Shaping a nanobody against a Meiothermus DUF4115 domain

A surface made mostly of β-strands poses a mixed chemical problem: a binder must cover exposed valines and leucines while leaving the charged and polar groups beside them with partners or water. The target here is a DUF4115 domain-containing protein from Meiothermus, possibly just one domain of it, and the binder is a nanobody.

Target sequence: MTVSYTLPPQYPTGTVVAILVQDETEVRTLFEGPVEAGFTLPAQEIIVRGAATFRVLINGEQVLETPL

Starting nanobody: EVQLVESGGGLVQAGGSLRLSCAASGFTISGSNTTWYRQAPGKEREWVAAIFLSGSTFYADSVKGRFTISRDNSKNTVYLQMNSLKPEDTAVYYCNVKRFRGGGGTDNYWGQGTQVTVSS

Predicted structure:
């Protein structure tokens, strides 16, 4: 399945983003680190085992938790 | 029972050092993201430093080069070493731990906060 994410424009350069996928077997980090304003995680295909959840954290705060 | 216990705050002179601890019980901290936040009187809470479950560390620009976050898995504890402290670092410091569970849930734990006061 394909995932992507665009950081809302109010977040400044230096914002720390973590993007995770958790399925029944593991938690994977798709991206982590400081970003520039306007950051977009490019669309990418991922393989998941069982029920899976897409998570986005901004500066340590979870802002998105969505079933895949 | 799940607990986070923060310690290590206090009064220190400018240029001094403190080490904050965030000790977890009832769950394993190594599988979690841990973030330190701080809040000064009359100001919004701001993030300070994070150590992710991957082991990667990140810092706010205002503390880079002065603060170091680390995790000791054998003690189930995350530390914030604060060096070269300035009066602007005066705040209540909060430890936040996010534990990610299978099936899509997140446990979100906060400590009660520890006061850091830096006098000039």
């Amino acid at each position: 399945m394909t995932v992507s994410y665009t950081l809302p424009p109010q977040y400044p350069t230096g914002t720390v983003v973590a993007i995770l996928v958790q399925d029944e077997t593991e938690v994977r980090t798709l991206f982590e680190g400081p970003v520039e304003a306007g950051f977009t995680l490019p669309a990418q295909e991922i393989i998941v085992r069982g029920a899976a959840t897409f998570r986005v954290l901004i500066n340590g705060e979870q802002v998105l938790e969505t079933p895949l | 029972e799940v607990q986070l216990v923060e310690s290590g705050g206090g009064l220190v002179q400018a240029g001094g050092s403190l080490r904050l601890s965030c000790a977890a019980s009832g769950f394993t901290i190594s599988g979690s993201n841990t973030t330190w936040y701080r809040q000064a009187p009359g100001k919004e809470r701001e993030w300070v430093a994070a150590i992710f479950l991957s082991g990667s560390t990140f810092y706010a620009d205002s503390v880079k080069g002065r603060f170091t976050i680390s995790r000791d898995n054998s003690k189930n504890t995350v530390y914030l070493q604060m060096n070269s402290l300035k009066p602007e670092d005066t705040a209540v410091y909060y430890c936040n731990v996010k534990r990610f569970r299978g099936g899509g849930g997140t446990d979100n734990y906060w400590g009660q906060g520890t006061q850091v006061t830096v006098s000039s």

Numbering runs sequentially along each chain, not by an antibody scheme, and mutations always belong to the binder. All structures and outcomes are computed, and none has been confirmed by experiment.

At the start, CDR2 covers target V16, A18 and E32 through P34, while CDR3 lies across target L20, Q22, R55 and L57. The binder's framework residues Y37 and W47 hydrogen-bond around target N59. Each design is built on the best so far, called the template, and compared with it.

1. F52Q/G104F replaces a ring lying against target V16, A18 and E32, and a glycine whose backbone hydrogen-bonds to target R55. With these mutations, the binder is predicted to bind less tightly. No reliable pose emerges, so lost nonpolar cover is only a possible reason. The starting sequence remains the template.

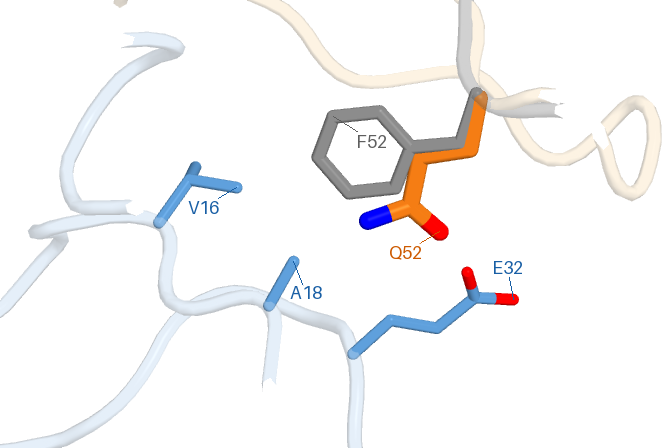
F52Q laid onto the template's pose, with the old side chain gray, the new one orange, and target V16, A18 and E32 blue. In every panel, a dashed line is a polar contact in that particular model; some don't hold up in repeat predictions, and the text doesn't count them.

2. N96L/K98R/R101Y alters CDR3. Binder N96 grazes target G60; binder K98 hydrogen-bonds to that glycine's backbone and rests on target L57, E61 and Q62; and binder R101 bonds through its backbone to target Q22. The trio, placed in the template, seems unfavorable to predicted binding. Its placement is uncertain, so contacts cannot explain why.

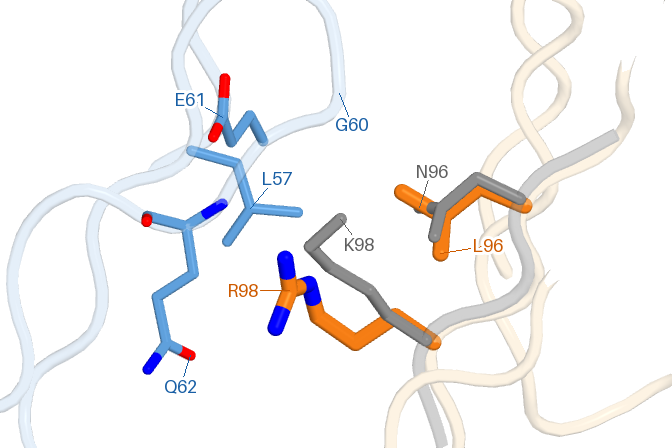
N96L and K98R beside target L57, G60, E61 and Q62.

3. G104D/G105N replaces two glycines that make backbone hydrogen bonds to target R55. The variant shows reduced computed binding and no dependable pose. The loop may need backbone angles that glycine adopts most easily.

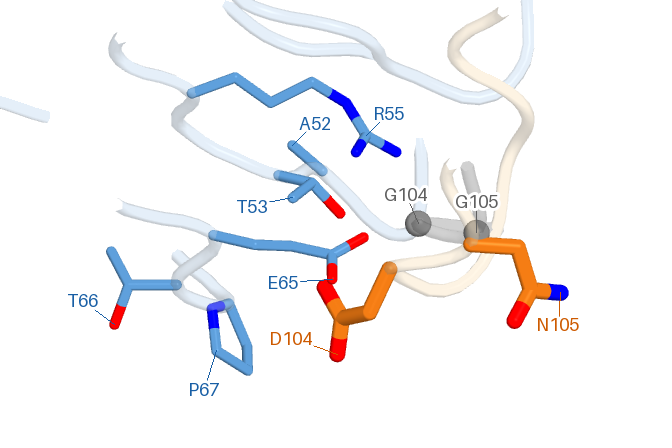
G104D/G105N laid onto the template's pose near target T53, R55 and E65.

4. S54R/G103R/G104R adds three arginines. Beforehand, binder S54 hydrogen-bonds to target E32, binder G103 brushes target T53, and binder G104 bonds to target R55. The mutations are expected to strengthen the complex, and this design becomes the template. Binder R54 lies on target T29 and forms a salt bridge with target E32, binder R103 meets target A51, and binder R104 finds no steady partner. The backbone of binder G102 now bonds to target Q22 and R55, while binder R101 loses its bond. Positive charge plausibly suits this acidic site, but no single arginine can be credited.

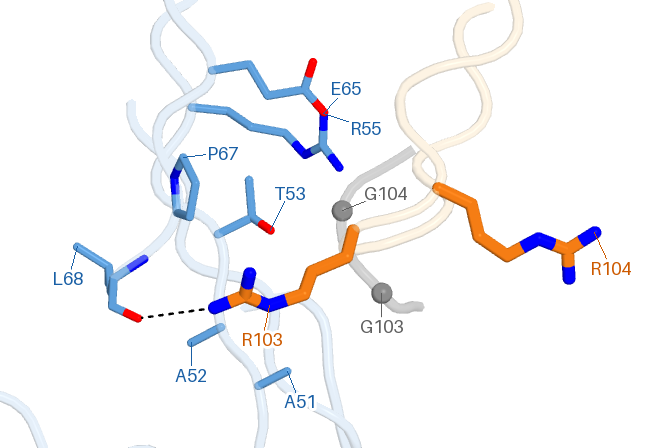
G103R and G104R near target A51, T53 and R55.

5. N33D/R103Y changes an asparagine that skims target L57 and an arginine resting on target A51. Under these mutations, predicted affinity holds about steady, and the template stays. Binder D33 still skims target L57, and binder Y103 only grazes target T53. Binder L53 gains packing on target L20, while binder W47 loses its hydrogen bond to target N59, so gains and losses may cancel.

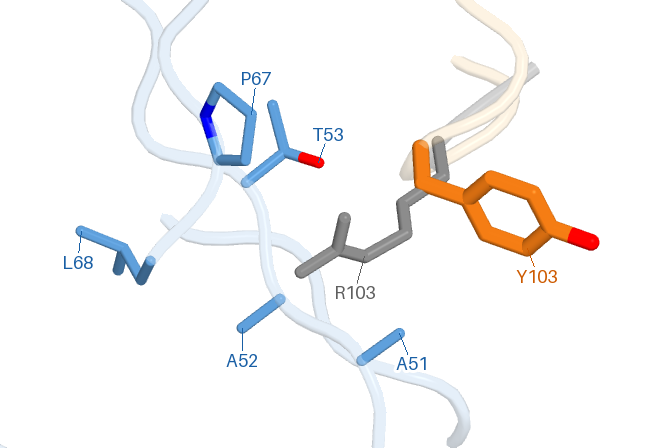
R103Y near target A51, A52 and T53.

6. R54G/R101F removes the arginine engaging target T29 and E32, and another in light contact with target Q22 and R55. With this pair, the modelled binder appears to bind far less tightly. There is no trustworthy pose, but giving up a salt bridge and two positive charges could be costly against an acidic surface.

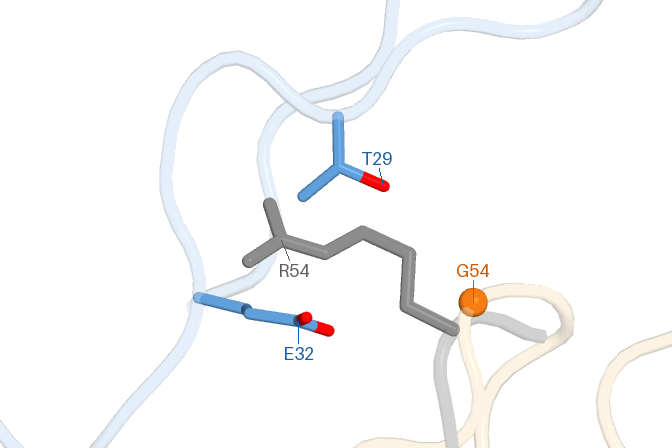
R54G beside target T29 and E32.

7. L53F enlarges a CDR2 leucine that only just reaches target V27. It seems favorable to predicted binding and joins the template. Binder F53 settles against target L20 and V27. Because this mutation comes alone, the gain belongs to it, probably because the broader ring covers nonpolar surface that leucine left exposed.

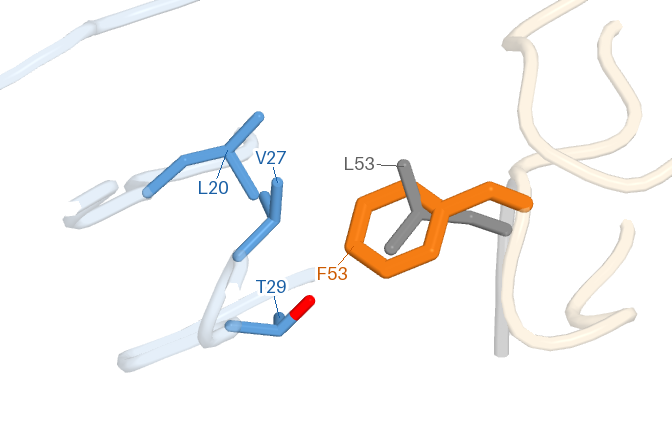
L53F beside target L20, V27 and T29.

8. F58Y/R103K/T106I spans two loops. Binder F58 covers target V16, E32, G33 and P34, binder R103 now only brushes target A51 and T53, and binder T106 hydrogen-bonds to target R55 and Q62. The variant shows improved computed binding and becomes the template. Binder Y58 keeps the ring's contacts and adds a hydrogen bond to target E32, binder I106 leans on target R55, and binder K103 grazes target E24. Elsewhere, binder R104 gains a salt bridge to target E24, binder F100 trades target R55 for V27, and binder F53 leaves target L20. The new polar pairings may help, though their contributions cannot be separated.

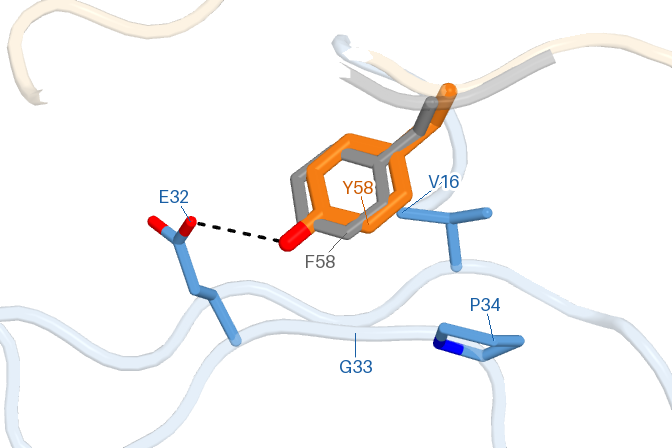
F58Y beside target V16, E32, G33 and P34.

9. F52Y/Y58R/F100W changes three rings: the first on target V16, A18 and E32, the second on target V16 and E32 through P34, and the third on target L20 and V27. The combination is expected to weaken the complex greatly. No convincing pose is found; the enlarged rings may not fit, or arginine may be a poor substitute for a flat aromatic face.

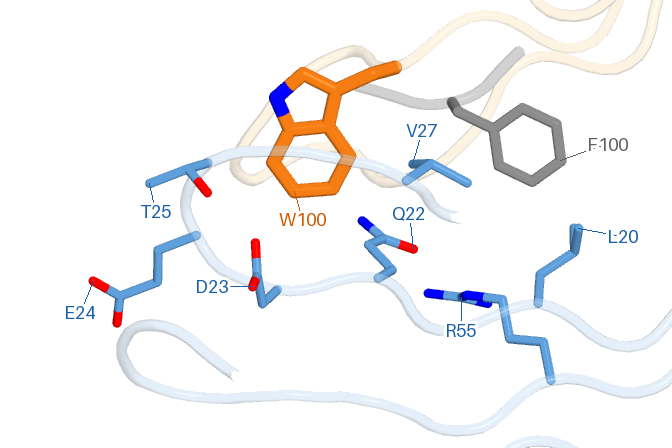
F100W near target L20, Q22, V27 and R55.

10. K98L/R104G removes two positive charges. Binder K98 bonds to the backbone of target G60 and contacts target E61 and Q62. Binder R104 lies along target Q22, D23, A51 and A52, pairs with target E24, and makes a backbone bond to target R55. Under these mutations, predicted affinity goes up, and both enter the template. Binder L98 sits against target L57, and the restored glycine keeps the bond to target R55. Leucine may be cheaper to bury than lysine, and glycine may relax the loop. More contacts do not guarantee a better prediction.

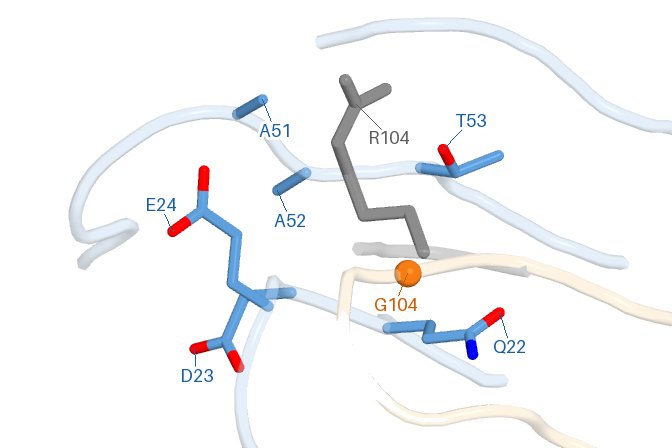
R104G near target Q22, D23, E24 and A51.

11. N33W/Y58H/I106W replaces the asparagine skimming target L57, the tyrosine over target V16 and E32 through P34, and the isoleucine on target R55. With these mutations, the binder is predicted to bind much less tightly. The pose is unresolved, leaving crowding by tryptophan or poorer cover by histidine as conjectures.

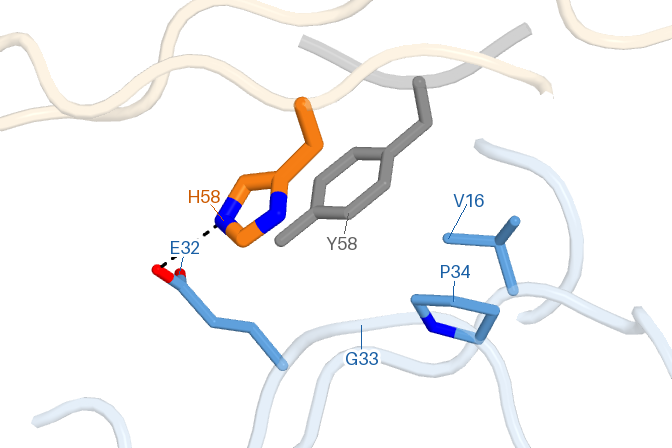
Y58H beside target V16, E32, G33 and P34.

12. Y58I/L98Y changes that same tyrosine and the leucine on target L57. Placed in the template, the pair seems strongly unfavorable to predicted binding. The nanobody docks differently, with its I58 on target T13, G14 and P34 and its Y98 on target F31. This suggests that side-chain shape matters beyond hydrophobicity at one or both positions.

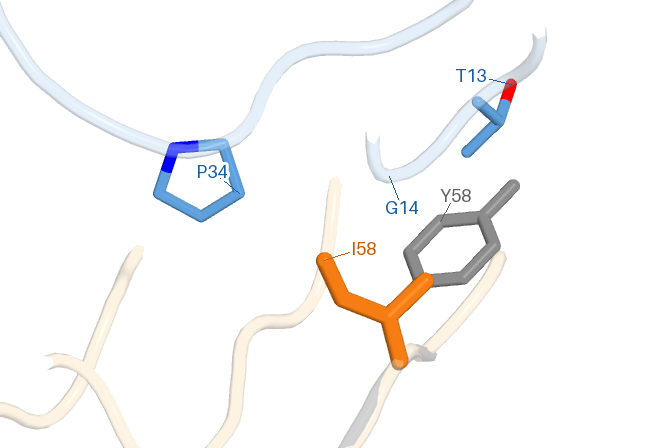
Y58I near target T13, G14 and P34, with the template laid onto the variant's pose.

13. F53R/Y58F/L98K replaces the ring on target V27, removes the hydroxyl from the tyrosine bonded to target E32, and changes the leucine on target L57. The variant shows reduced computed binding. Binder R53 hydrogen-bonds to target T29 and the V27 backbone, binder F58 keeps its packing without the hydrogen bond, and binder K98 recovers its starting contacts. The added polar bonds may not repay the cost of partly burying two charges.

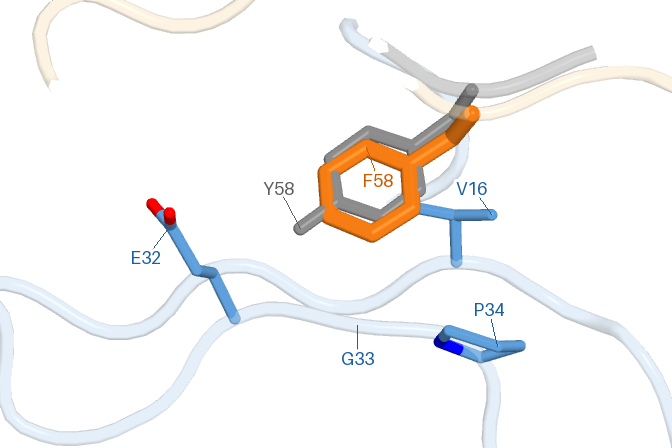
Y58F beside target V16, E32, G33 and P34.

14. Y58Q/G105L changes the tyrosine over target V16 and E32 through P34, and a glycine whose backbone now bonds to target Q22. These mutations are expected to weaken the complex substantially. Without a credible pose, the missing ring and a more restricted loop are both possible causes.

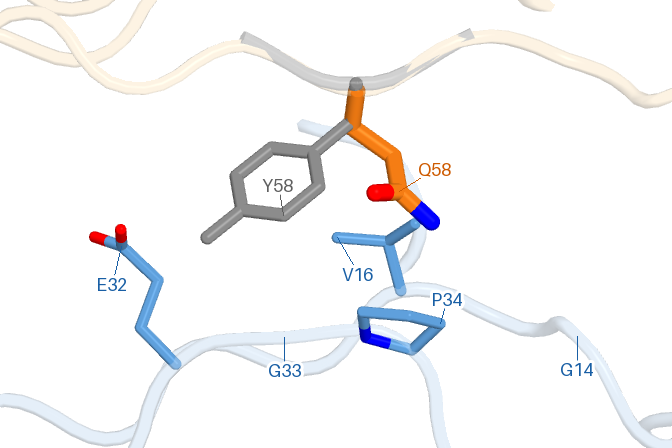
Y58Q laid onto the template's pose near target V16, E32 and P34.

15. T35D/G104Y/G105W replaces a threonine resting on target G60 and the glycines bonded to target R55 and Q22. Under these mutations, predicted affinity falls sharply, and the binder cannot be placed reliably. Aspartate may be hard to bury against target G60, and two large rings may distort CDR3.

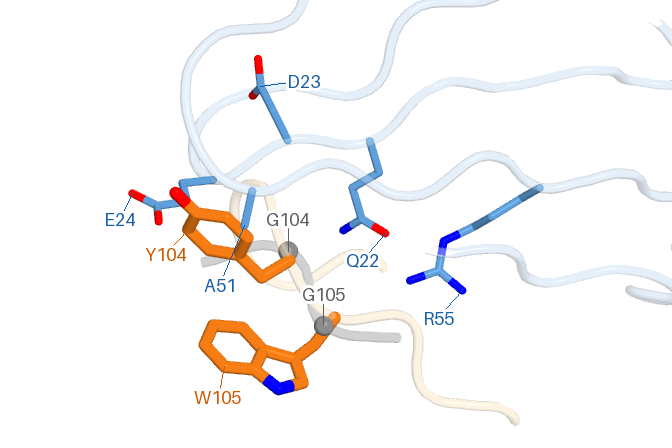
G104Y and G105W laid onto the template's pose near target Q22, E24 and R55.

16. T35L/G105R/I106D changes residues touching target G60, Q22 and R55, respectively. With this set, the modelled binder appears to bind far less tightly, and the template stays. Aspartate could in principle pair with target R55, but no firm pose supports that. Losing the glycine or the isoleucine's packing may contribute.

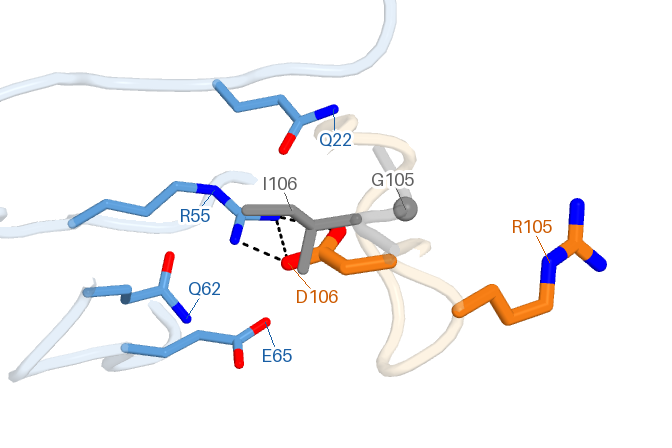
G105R and I106D near target Q22, R55, Q62 and E65.

The best overall is design 10, which carries L53F/S54R/F58Y/K98L/G103K/T106I. Its interface is modelled confidently, and it is predicted to bind far better than the start.

Final nanobody: EVQLVESGGGLVQAGGSLRLSCAASGFTISGSNTTWYRQAPGKEREWVAAIFFRGSTYYADSVKGRFTISRDNSKNTVYLQMNSLKPEDTAVYYCNVLRFRGKGGIDNYWGQGTQVTVSS

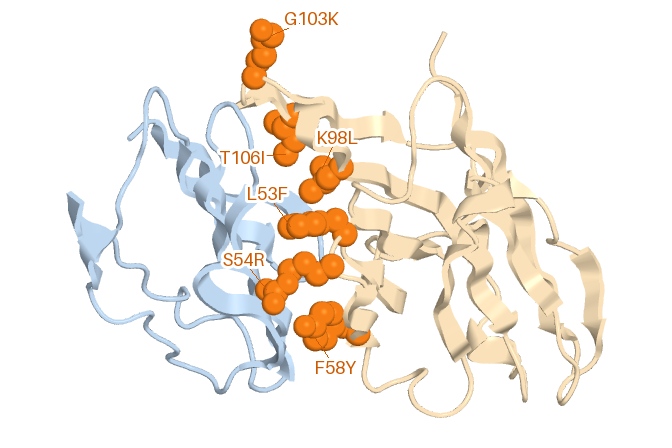
The whole final complex, with the target pale blue, the binder pale orange, and side chains that differ from the start as orange spheres.

The predictions favor aromatic cover of the strands: binder F52 on target A18 and E32, binder F53 on target V27, binder Y58 on target V16 and P34, and binder F100 on target L20 and V27. Aliphatic binder L98 and I106 meet target L57 and R55, respectively. Only the benefit of L53F is isolated.

Around that packing, they favor polar partners: binder R54 for target T29, binder S56 and Y58 for target E32, and binder Y37 and W47 for target N59. A glycine-rich CDR3 offers its backbone to target Q22, E24 and R55, while binder position 103 accepts varied side chains.

They disfavor designs that lose phenylalanine or tyrosine at binder position 58, replace binder G105, or disturb binder T35 or F52. Each of those warnings rests on combined mutations, so it marks a recurring pattern rather than a proven cause.